Target, ATP synthase subunit delta from a Gammaproteobacteria bacterium (possibly one domain of it): MAENVTLARPYANAAFDLADESSMLEEWSQALAAAARAAETQDFRALIGSPHVRPAQLADLLGDVVTRALGGRLGDVELHSGNLFQIMAENHRLSVLPEVARLFDELKAEKENVLDVRMISATAMSEGLKHKFTMALEKKLGRSVRLNCEVDDSIIGGAIIKADDMVIDGSLRGRLQKLANAVAQ
Starting binder, a 93-residue minibinder: GVSVEEIVKIIDDLLKIAEVMIEENEDSENVSEIDEIMTRMMKIAIKLKENEGDPEKIKKYKKEILELIEELYVLFKDDDNSSVLKYFIKKLQ

In silico complex, binder last:
């Protein structure tokens, strides 16, 4: 009976990738949590087992639950979660929604522990240089780093470095800027 | 050609087959690769539902699915279940 984790993982991973691409991880987490709570109810489980209830009806119910839970400011979350629920219903896998929600939140927590670093330079950095700087940052910080490089030819010399995680501000910012300037020369 | 509903059904069947393959090979380094392939297939299924009226996107996504089935086949060509992957390749072509 480890099948629920195995069955749930592709759905959770796909939802996570879509949520990450749209920067809507919190909205997706809330949508999946609402759908999972509904799917855990005795009434919903009885509907899953009923030969008189079509998969599309079950998916529509979950879509309504999500819309109600989130108040309708979903961007693509409502569309894509609705399509996800339809696919799960057609595949008779709505019962694994609680596991999908749990796996999604694990991925979200792991993502939120990664430090995003923006580097803006006058000229493009080679992939080798990006790799070396990422490794230097990870060694200095003791955290996983995702380096996002941008080119802005209006800056005069060196590089500008910005971290999205404000918790790492202060004297660390000065050291990061020095490192970025040394790598960009 | 093959409709969006048929493609989504094939992806569903592949999810079931991938589950069996993962269970039979739990200790294999391939489990991570199978999970990645199935994640990419699931994303395509979601996008196909969104693009049912766009023949060029359907053609593009069908080609991507074929490539992913070929990746699965390479991972499991010595497995008893690999013959069904050839069936799905042929059905999509």
């Amino acid at each position: 009976m480890a099948e629920n984790v195995t069955l749930a993982r592709p759905y959770a991973n796909a939802a996570f990738d879509l949520a990450d691409e749209s920067s809507m991880l919190e909205e997706w987490s809330q949508a999946l949590a609402a759908a999972a709570r509904a799917a855990e109810t005795q009434d919903f489980r009885a509907l899953i087992g009923s030969p008189h209830v079509r998969p599309a009806q079950l998916a529509d119910l979950l879509g309504d639950v999500v819309t109600r839970a989130l108040g309708g400011r979903l961007g693509d979350v409502e569309l894509h979660s609705g399509n996800l629920f339809q696919i799960m219903a057609e595949n008779h896998r709505l019962s694994v929604l609680p596991e999908v929600a749990r796996l999604f939140d694990e991925l979200k927590a792991e993502k939120e522990n990664v430090l995003d670093v923006r580097m803006i330079s006058a000229t493009a950095m080679s992939e080798g240089l990006k790799h070396k700087f990422t490794m230097a940052l990870e060694k200095k910080l003791g955290r996983s780093v995702r380096l996002n490089c941008e080119v802005d030819d209006s800056i005069i010399g060196g590089a500008i470095i910005k971290a999205d995680d404000m918790v790492i501000d202060g004297s660390l910012r000065g050291r990061l800027q020095k490192l970025a300037n040394a790598v960009a020369q | 050609g093959v409709s969006v509903e048929e493609i989504v059904k094939i992806i569903d069947d592949l999810l079931k087959i991938a589950e069996v393959m993962i269970e039979e090979n739990e200790d294999s380094e391939n489990v991570s690769e199978i999970d990645e392939i199935m994640t990419r297939m699931m994303k395509i299924a979601i996008k196909l539902k969104e693009n049912e009226g766009d023949p060029e996107k359907i053609k593009k996504y069908k080609k991507e699915i074929l490539e992913l089935i070929e990746e699965l086949y390479v991972l499991f060509k010595d497995d008893d279940n690999s013959s069904v992957l050839k069936y799905f390749i042929k059905k999509l072509q």
Every structure and every outcome below is a structure prediction model's view of the interface, computed and not measured in a laboratory.

Take the starting design as the first parent sequence. How does a variant with p.Glu19Asp on helix 1 and p.Ile46Val on helix 2 compare with it?

Prediction: The variant scores below the parent sequence, which stays in place. In the parent, binder Glu19 lies against the target's Glu3, Thr6 and Leu7, while binder Ile46 fills a greasy patch formed by the target's Leu18, His80, Leu84 and Ile87. The model finds no settled placement for the variant, so its new contacts cannot be read. Both changes shorten a side chain, which may leave these contacts less well filled.

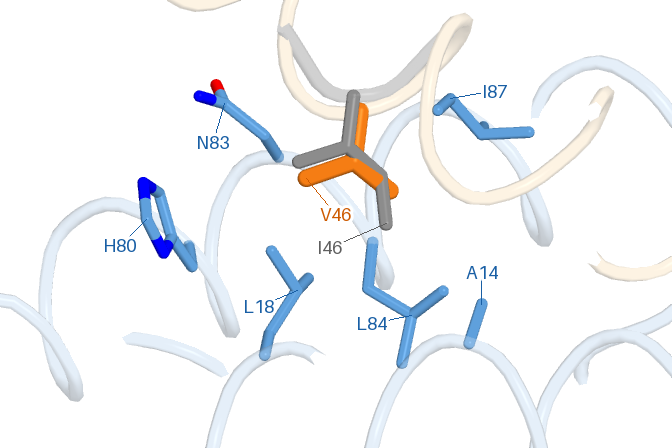
Binder p.Ile46Val, with the old side chain in gray, the new one in orange and target residues including Leu18, His80, Leu84 and Ile87 in blue. The close-ups each come from a single predicted structure, whose polar contacts are dashed; the discussion ignores those that don't recur across predictions.

What if p.Ile46Val is combined with p.Lys49Met, one helical turn further along helix 2?

Prediction: This pair is predicted to impair binding severely, and the parent sequence is kept. Binder Lys49 originally rests on the target's Asn83 and Ile87 and forms a salt bridge with the target's Glu90. Methionine is uncharged and cannot keep that salt bridge, a likely part of the problem. The model offers no dependable position for either new side chain, and the two effects cannot be separated.

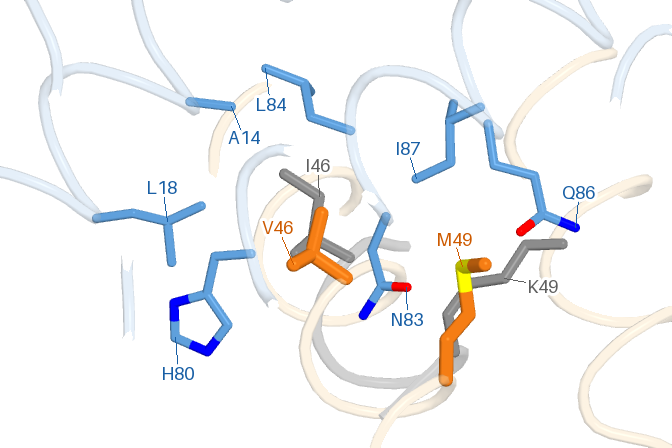
Binder p.Ile46Val and p.Lys49Met beside target residues including Leu18, Asn83, Leu84 and Ile87.

Now p.Glu19Asp on helix 1 is paired with p.Met42Asn on helix 2. Is the variant a better or a poorer predicted binder?

Prediction: It is a far poorer predicted binder, so the parent sequence remains. Binder Met42 packs against the target's Tyr11 and Ala14 before the change. Asparagine is smaller and more polar, and probably suits that largely nonpolar contact less well. Glu19 changes too, and without a trustworthy pose the blame cannot be divided.

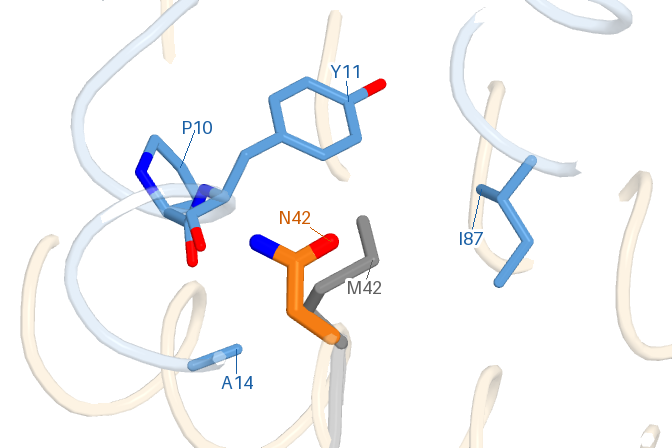
Binder p.Met42Asn, with the variant laid onto the earlier design's pose, near target Pro10, Tyr11, Ala14 and Ile87.

Three changes come together next: p.Leu15Trp on helix 1, with p.Ile46Phe and p.Lys49Ser on helix 2. What becomes of the interface?

Prediction: The modelled interface deteriorates sharply, and the variant is not carried forward. In the parent sequence, binder Leu15 touches the target's Pro10, Ile46 sits in its greasy patch, and Lys49 pairs with the target's Glu90. Serine removes the charge needed for that pairing, while the two aromatic side chains may be too bulky for their sites. With no reliable pose, none of the three can be singled out.

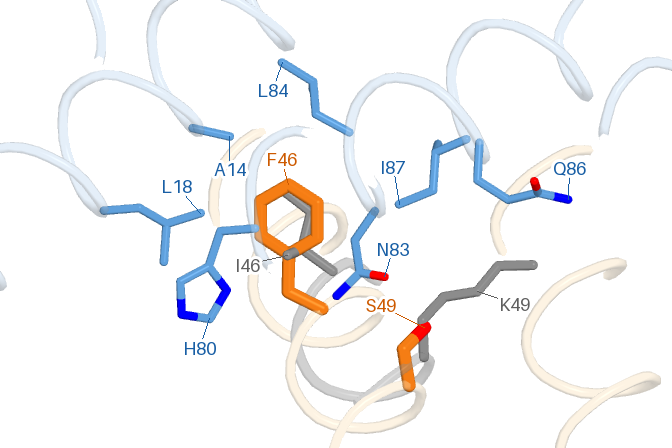
Binder p.Ile46Phe and p.Lys49Ser near target residues including Leu18, Asn83, Leu84 and Ile87.

What does the model make of p.Lys43Glu and p.Glu50Ala, both on helix 2?

Prediction: The variant is expected to be a weaker binder, and the parent sequence stands. Binder Lys43 begins with salt bridges to the target's Asp17 and Glu21, and binder Glu50 packs on the target's Leu79 and hydrogen-bonds to its His80. Glutamate at 43 would put a negative charge near two others, a plausible source of repulsion. Alanine at 50 also gives up a polar partner for His80, so the loss may be shared.

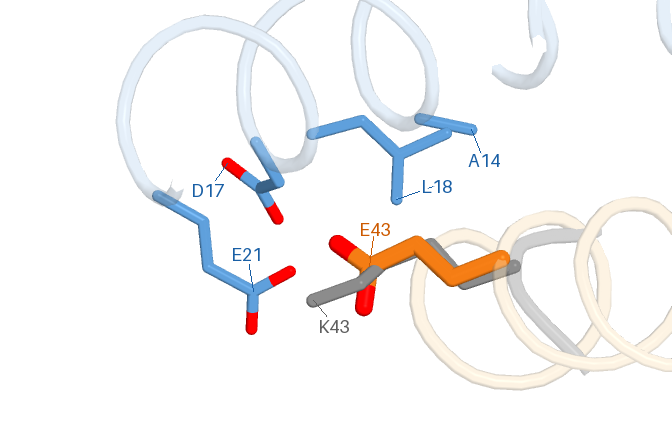
Binder p.Lys43Glu beside target Ala14, Asp17, Leu18 and Glu21.

Does the variant with p.Leu15Ala on helix 1 and p.Glu50Lys on helix 2 hold up?

Prediction: It scores below the parent sequence and is set aside. Leu15's contact with the target's Pro10 would shrink with alanine, and Glu50's hydrogen bond to the target's His80 is put at risk by reversing the charge. These are inferences from the old contacts alone, because the model does not settle on a pose for the variant.

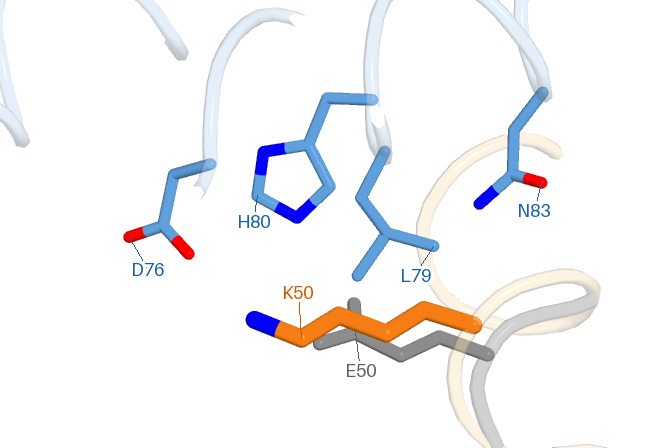
Binder p.Glu50Lys beside target Asp76, Leu79, His80 and Asn83.

Suppose p.Asp12Val on helix 1 is joined by p.Glu50Gln on helix 2. Which way does the prediction move?

Prediction: Hardly at all; the variant is level with the parent sequence, which is retained. Binder Asp12 packs on the target's Asn91, and Val12 reaches both Glu90 and Asn91. Gln50 keeps the hydrogen bond to the target's His80 but no longer rests on Leu79. Elsewhere, binder Glu19 gains a salt bridge with the target's Arg93, while Thr39 loses its hydrogen bond to the target's Asn13. These gains and losses may roughly cancel.

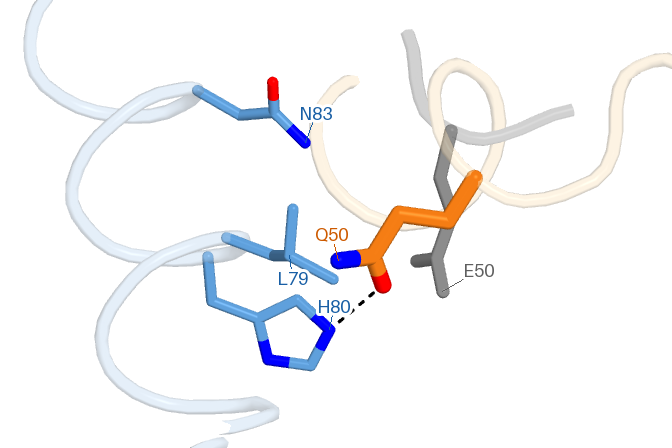
Binder p.Glu50Gln beside target Leu79, His80 and Asn83.

How does the model judge p.Asp35Glu and p.Lys47Tyr, both on helix 2?

Prediction: The variant is predicted to improve binding and becomes the new parent sequence. Residue 35 stays at the fringe of the target's Arg9 whether it is aspartate or glutamate. Lys47 has only marginal contact with the target's Leu18 and Glu21, whereas Tyr47 packs properly on Leu18. Tyrosine's larger, aromatic surface is a likely contributor, though the two changes are not tested apart.

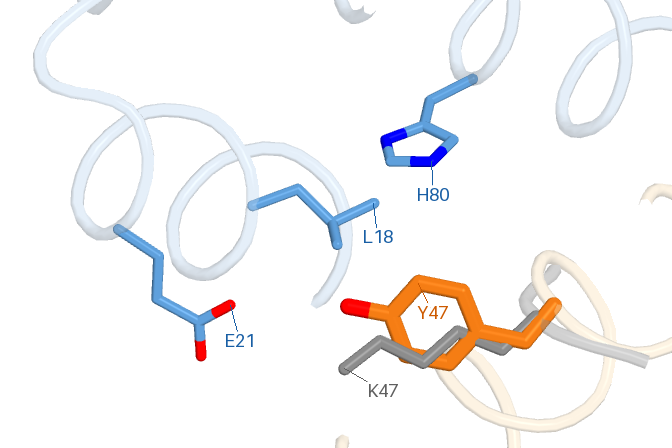
Binder p.Lys47Tyr beside target Leu18, Glu21 and His80.

Starting from that parent, what follows from p.Lys16Arg on helix 1, p.Met42Thr on helix 2 and p.Asp80Pro in a loop?

Prediction: The modelled interface improves, and this variant takes over as the parent sequence. The direct contacts explain little. Arg16, like Lys16, sits near the like-charged Arg93 of the target; Thr42 touches the same Pro10, Tyr11 and Ala14 as Met42; and residue 80 has no lasting contact with the target either way. Binder Lys43 does gain a salt bridge with the target's Asp17, but why the set as a whole helps remains unclear.

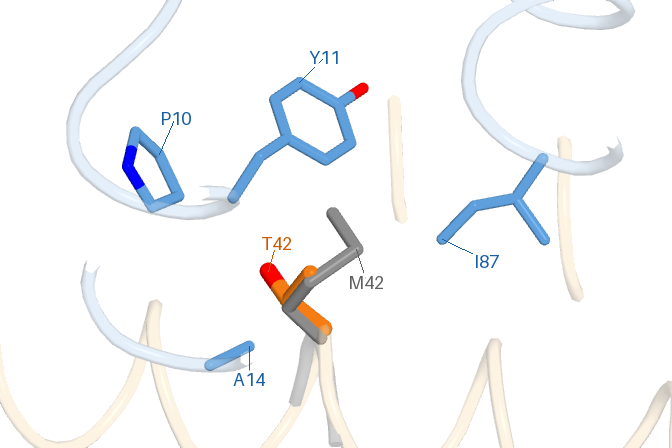
Binder p.Met42Thr beside target Pro10, Tyr11, Ala14 and Ile87.

What happens with p.Arg16Glu on helix 1 and p.Ile46Val on helix 2?

Prediction: The variant is a much poorer predicted binder, and the parent sequence is unchanged. Glu16 has only a glancing contact with the target's Asn91. Val46 retains the target contacts of Ile46 and adds Asn83 and Ile87. The binder shifts in the model: Glu19 gains a salt bridge with the target's Arg93, but Asp12 loses one to the same residue. The listed contacts do not account for so large a drop.

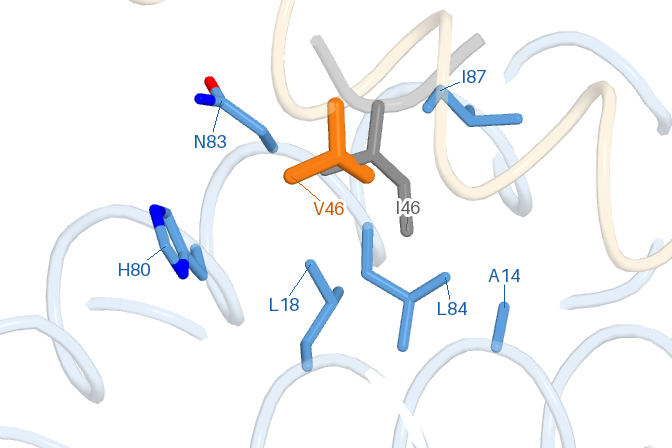
Binder p.Ile46Val beside target residues including Leu18, His80, Asn83, Leu84 and Ile87.

Consider p.Asp12Leu on helix 1 with p.Met38Arg on helix 2. Does the variant rise or fall?

Prediction: It scores above the parent sequence and replaces it. Asp12 gives up a salt bridge with the target's Arg93, while Leu12 packs on the target's Glu90 and Asn91. Arg38 keeps Met38's contact with Pro10 and adds a hydrogen bond to the target's backbone at Thr6. Binder Arg16 also gains hydrogen bonds to Asn91. The new polar contacts may outweigh the lost salt bridge, but the two changes share the credit.

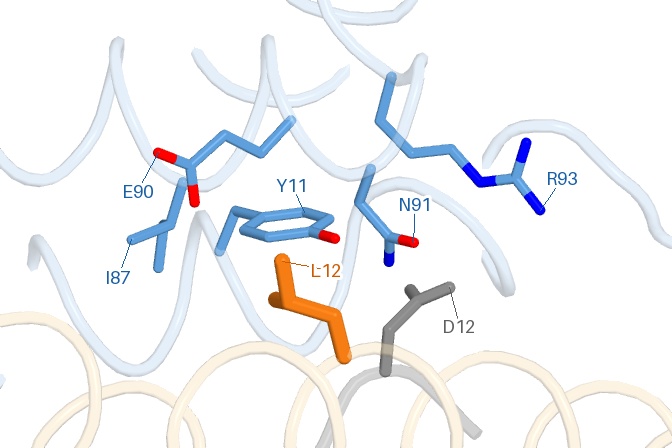
Binder p.Asp12Leu beside target Tyr11, Ile87, Glu90, Asn91 and Arg93.

Can helix 2 accept p.Tyr47His together with p.Lys49Leu?

Prediction: The variant comes out about even with the parent sequence, which is kept. His47 only grazes the target's Leu18 and His80, where Tyr47 packs on Leu18 and hydrogen-bonds to Glu21. Leu49 rests on the target's Asn83 and Gln86 but lacks the lysine's salt bridge with Glu90. A new hydrogen bond from the binder's backbone at Ile46 to the target's Asn83 may offset part of this; the contacts do not fully explain the balance.

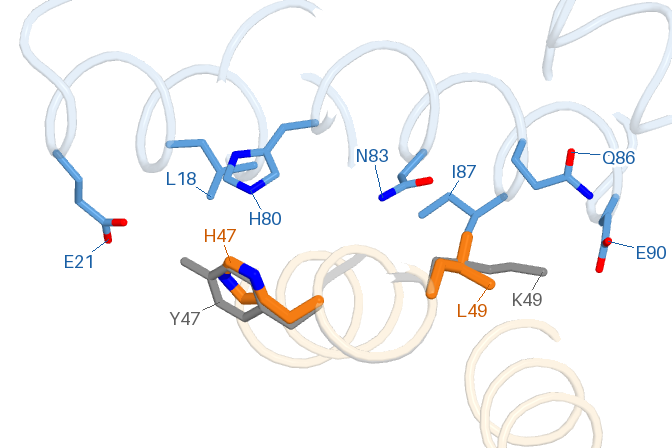
Binder p.Tyr47His and p.Lys49Leu beside target residues including Leu18, Glu21, Asn83 and Glu90.

And p.Ile46Leu on helix 2 with p.Glu64Gln on helix 3?

Prediction: No real difference is expected, so the parent sequence continues. Leu46 still packs on the target's Asn83, Leu84 and Ile87, though it leaves Leu18. Residue 64 has no steady contact with the target before or after. Leucine and isoleucine are similar in size and greasiness, which fits the flat result.

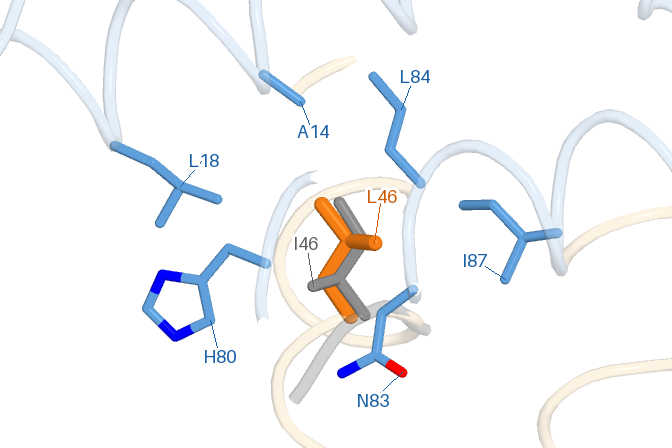
Binder p.Ile46Leu beside target residues including Leu18, Asn83, Leu84 and Ile87.

What is the effect of p.Glu19Gln on helix 1 and p.Lys49Tyr on helix 2?

Prediction: Binding is predicted to be strongly impaired, and the parent sequence holds its place. Gln19 still packs on the target's Thr6 and Leu7 but loses the salt bridge that Glu19 makes with Arg93. Tyr49 packs on the target's Gln86 and Ile87 and swaps the lysine's salt bridge with Glu90 for a hydrogen bond. Losing two charge pairs at once is a reasonable explanation, without showing which matters more.

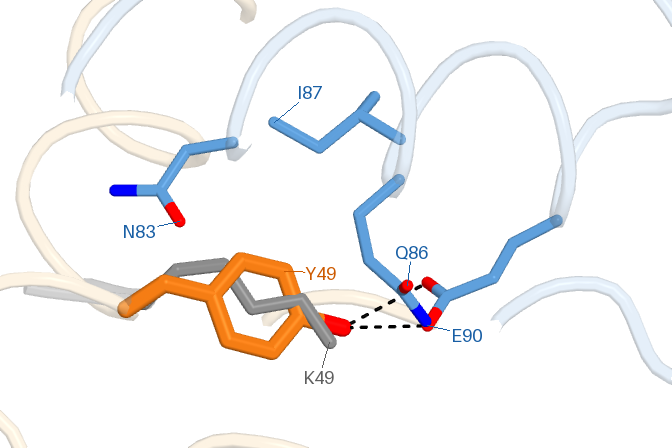
Binder p.Lys49Tyr beside target Asn83, Gln86, Ile87 and Glu90.

Finally, what if p.Ile46Leu on helix 2 comes with p.Asp79His in a loop and p.Val84Ser on helix 4?

Prediction: The variant scores on a par with the parent sequence and does not replace it. Leu46 again keeps the target's Asn83, Leu84 and Ile87 while giving up Leu18. Residues 79 and 84 have no steady contact with the target in either form, so little change at the interface is unsurprising.

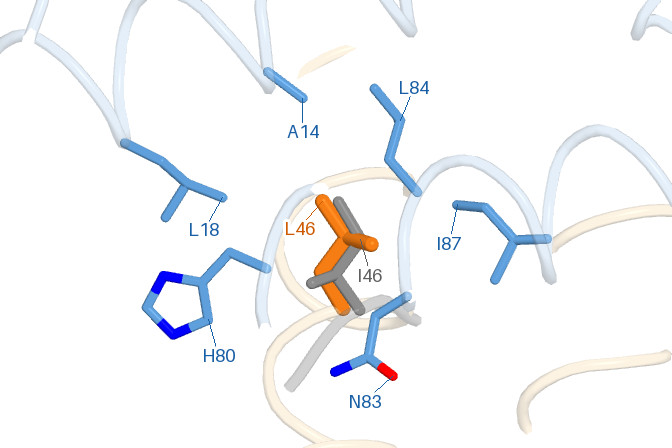
Binder p.Ile46Leu beside target residues including Ala14, Leu18, Leu84 and Ile87.

The best design overall is therefore the parent sequence formed by p.Asp12Leu and p.Met38Arg on top of the earlier gains. It is predicted to be a far stronger binder than the starting design, with a confidently modelled interface.

Final binder: GVSVEEIVKIILDLLRIAEVMIEENEDSENVSEIEEIRTRMTKIAIYLKENEGDPEKIKKYKKEILELIEELYVLFKDDPNSSVLKYFIKKLQ

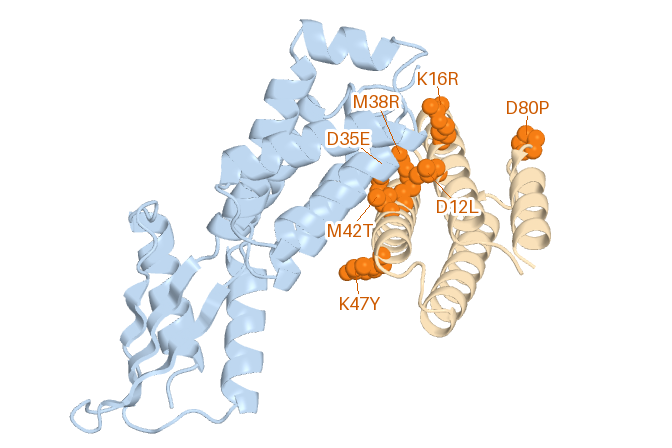
The whole final complex, target in pale blue and binder in pale orange, with side chains that differ from the start as orange spheres.

What does this target want from a binder? The predictions favor two helices carrying the interface. On helix 2, position 46 needs a mid-sized greasy side chain: isoleucine and leucine hold up, while valine and phenylalanine appear only in losing variants, always alongside other changes. Position 43 favors a positive charge facing the target's Asp17 and Glu21. Lysine at 49 pairs with Glu90 and is the safest choice, although leucine there breaks even in one combination. Position 50 should keep a polar partner for His80, either glutamate or glutamine. Tyrosine at 47, arginine at 38 and threonine at 42 all belong to the final design, but each arrives with other changes.

On helix 1, the model favors leucine at 12, arginine at 16 and glutamate at 19, the last pairing with the target's Arg93. Leucine at 15 is also best left alone, on thinner evidence. The things to avoid are a negative charge at 43, loss of charge at 19, and trimming or overfilling the greasy patch around 46. Because every variant combines changes, these remain predicted preferences rather than isolated effects.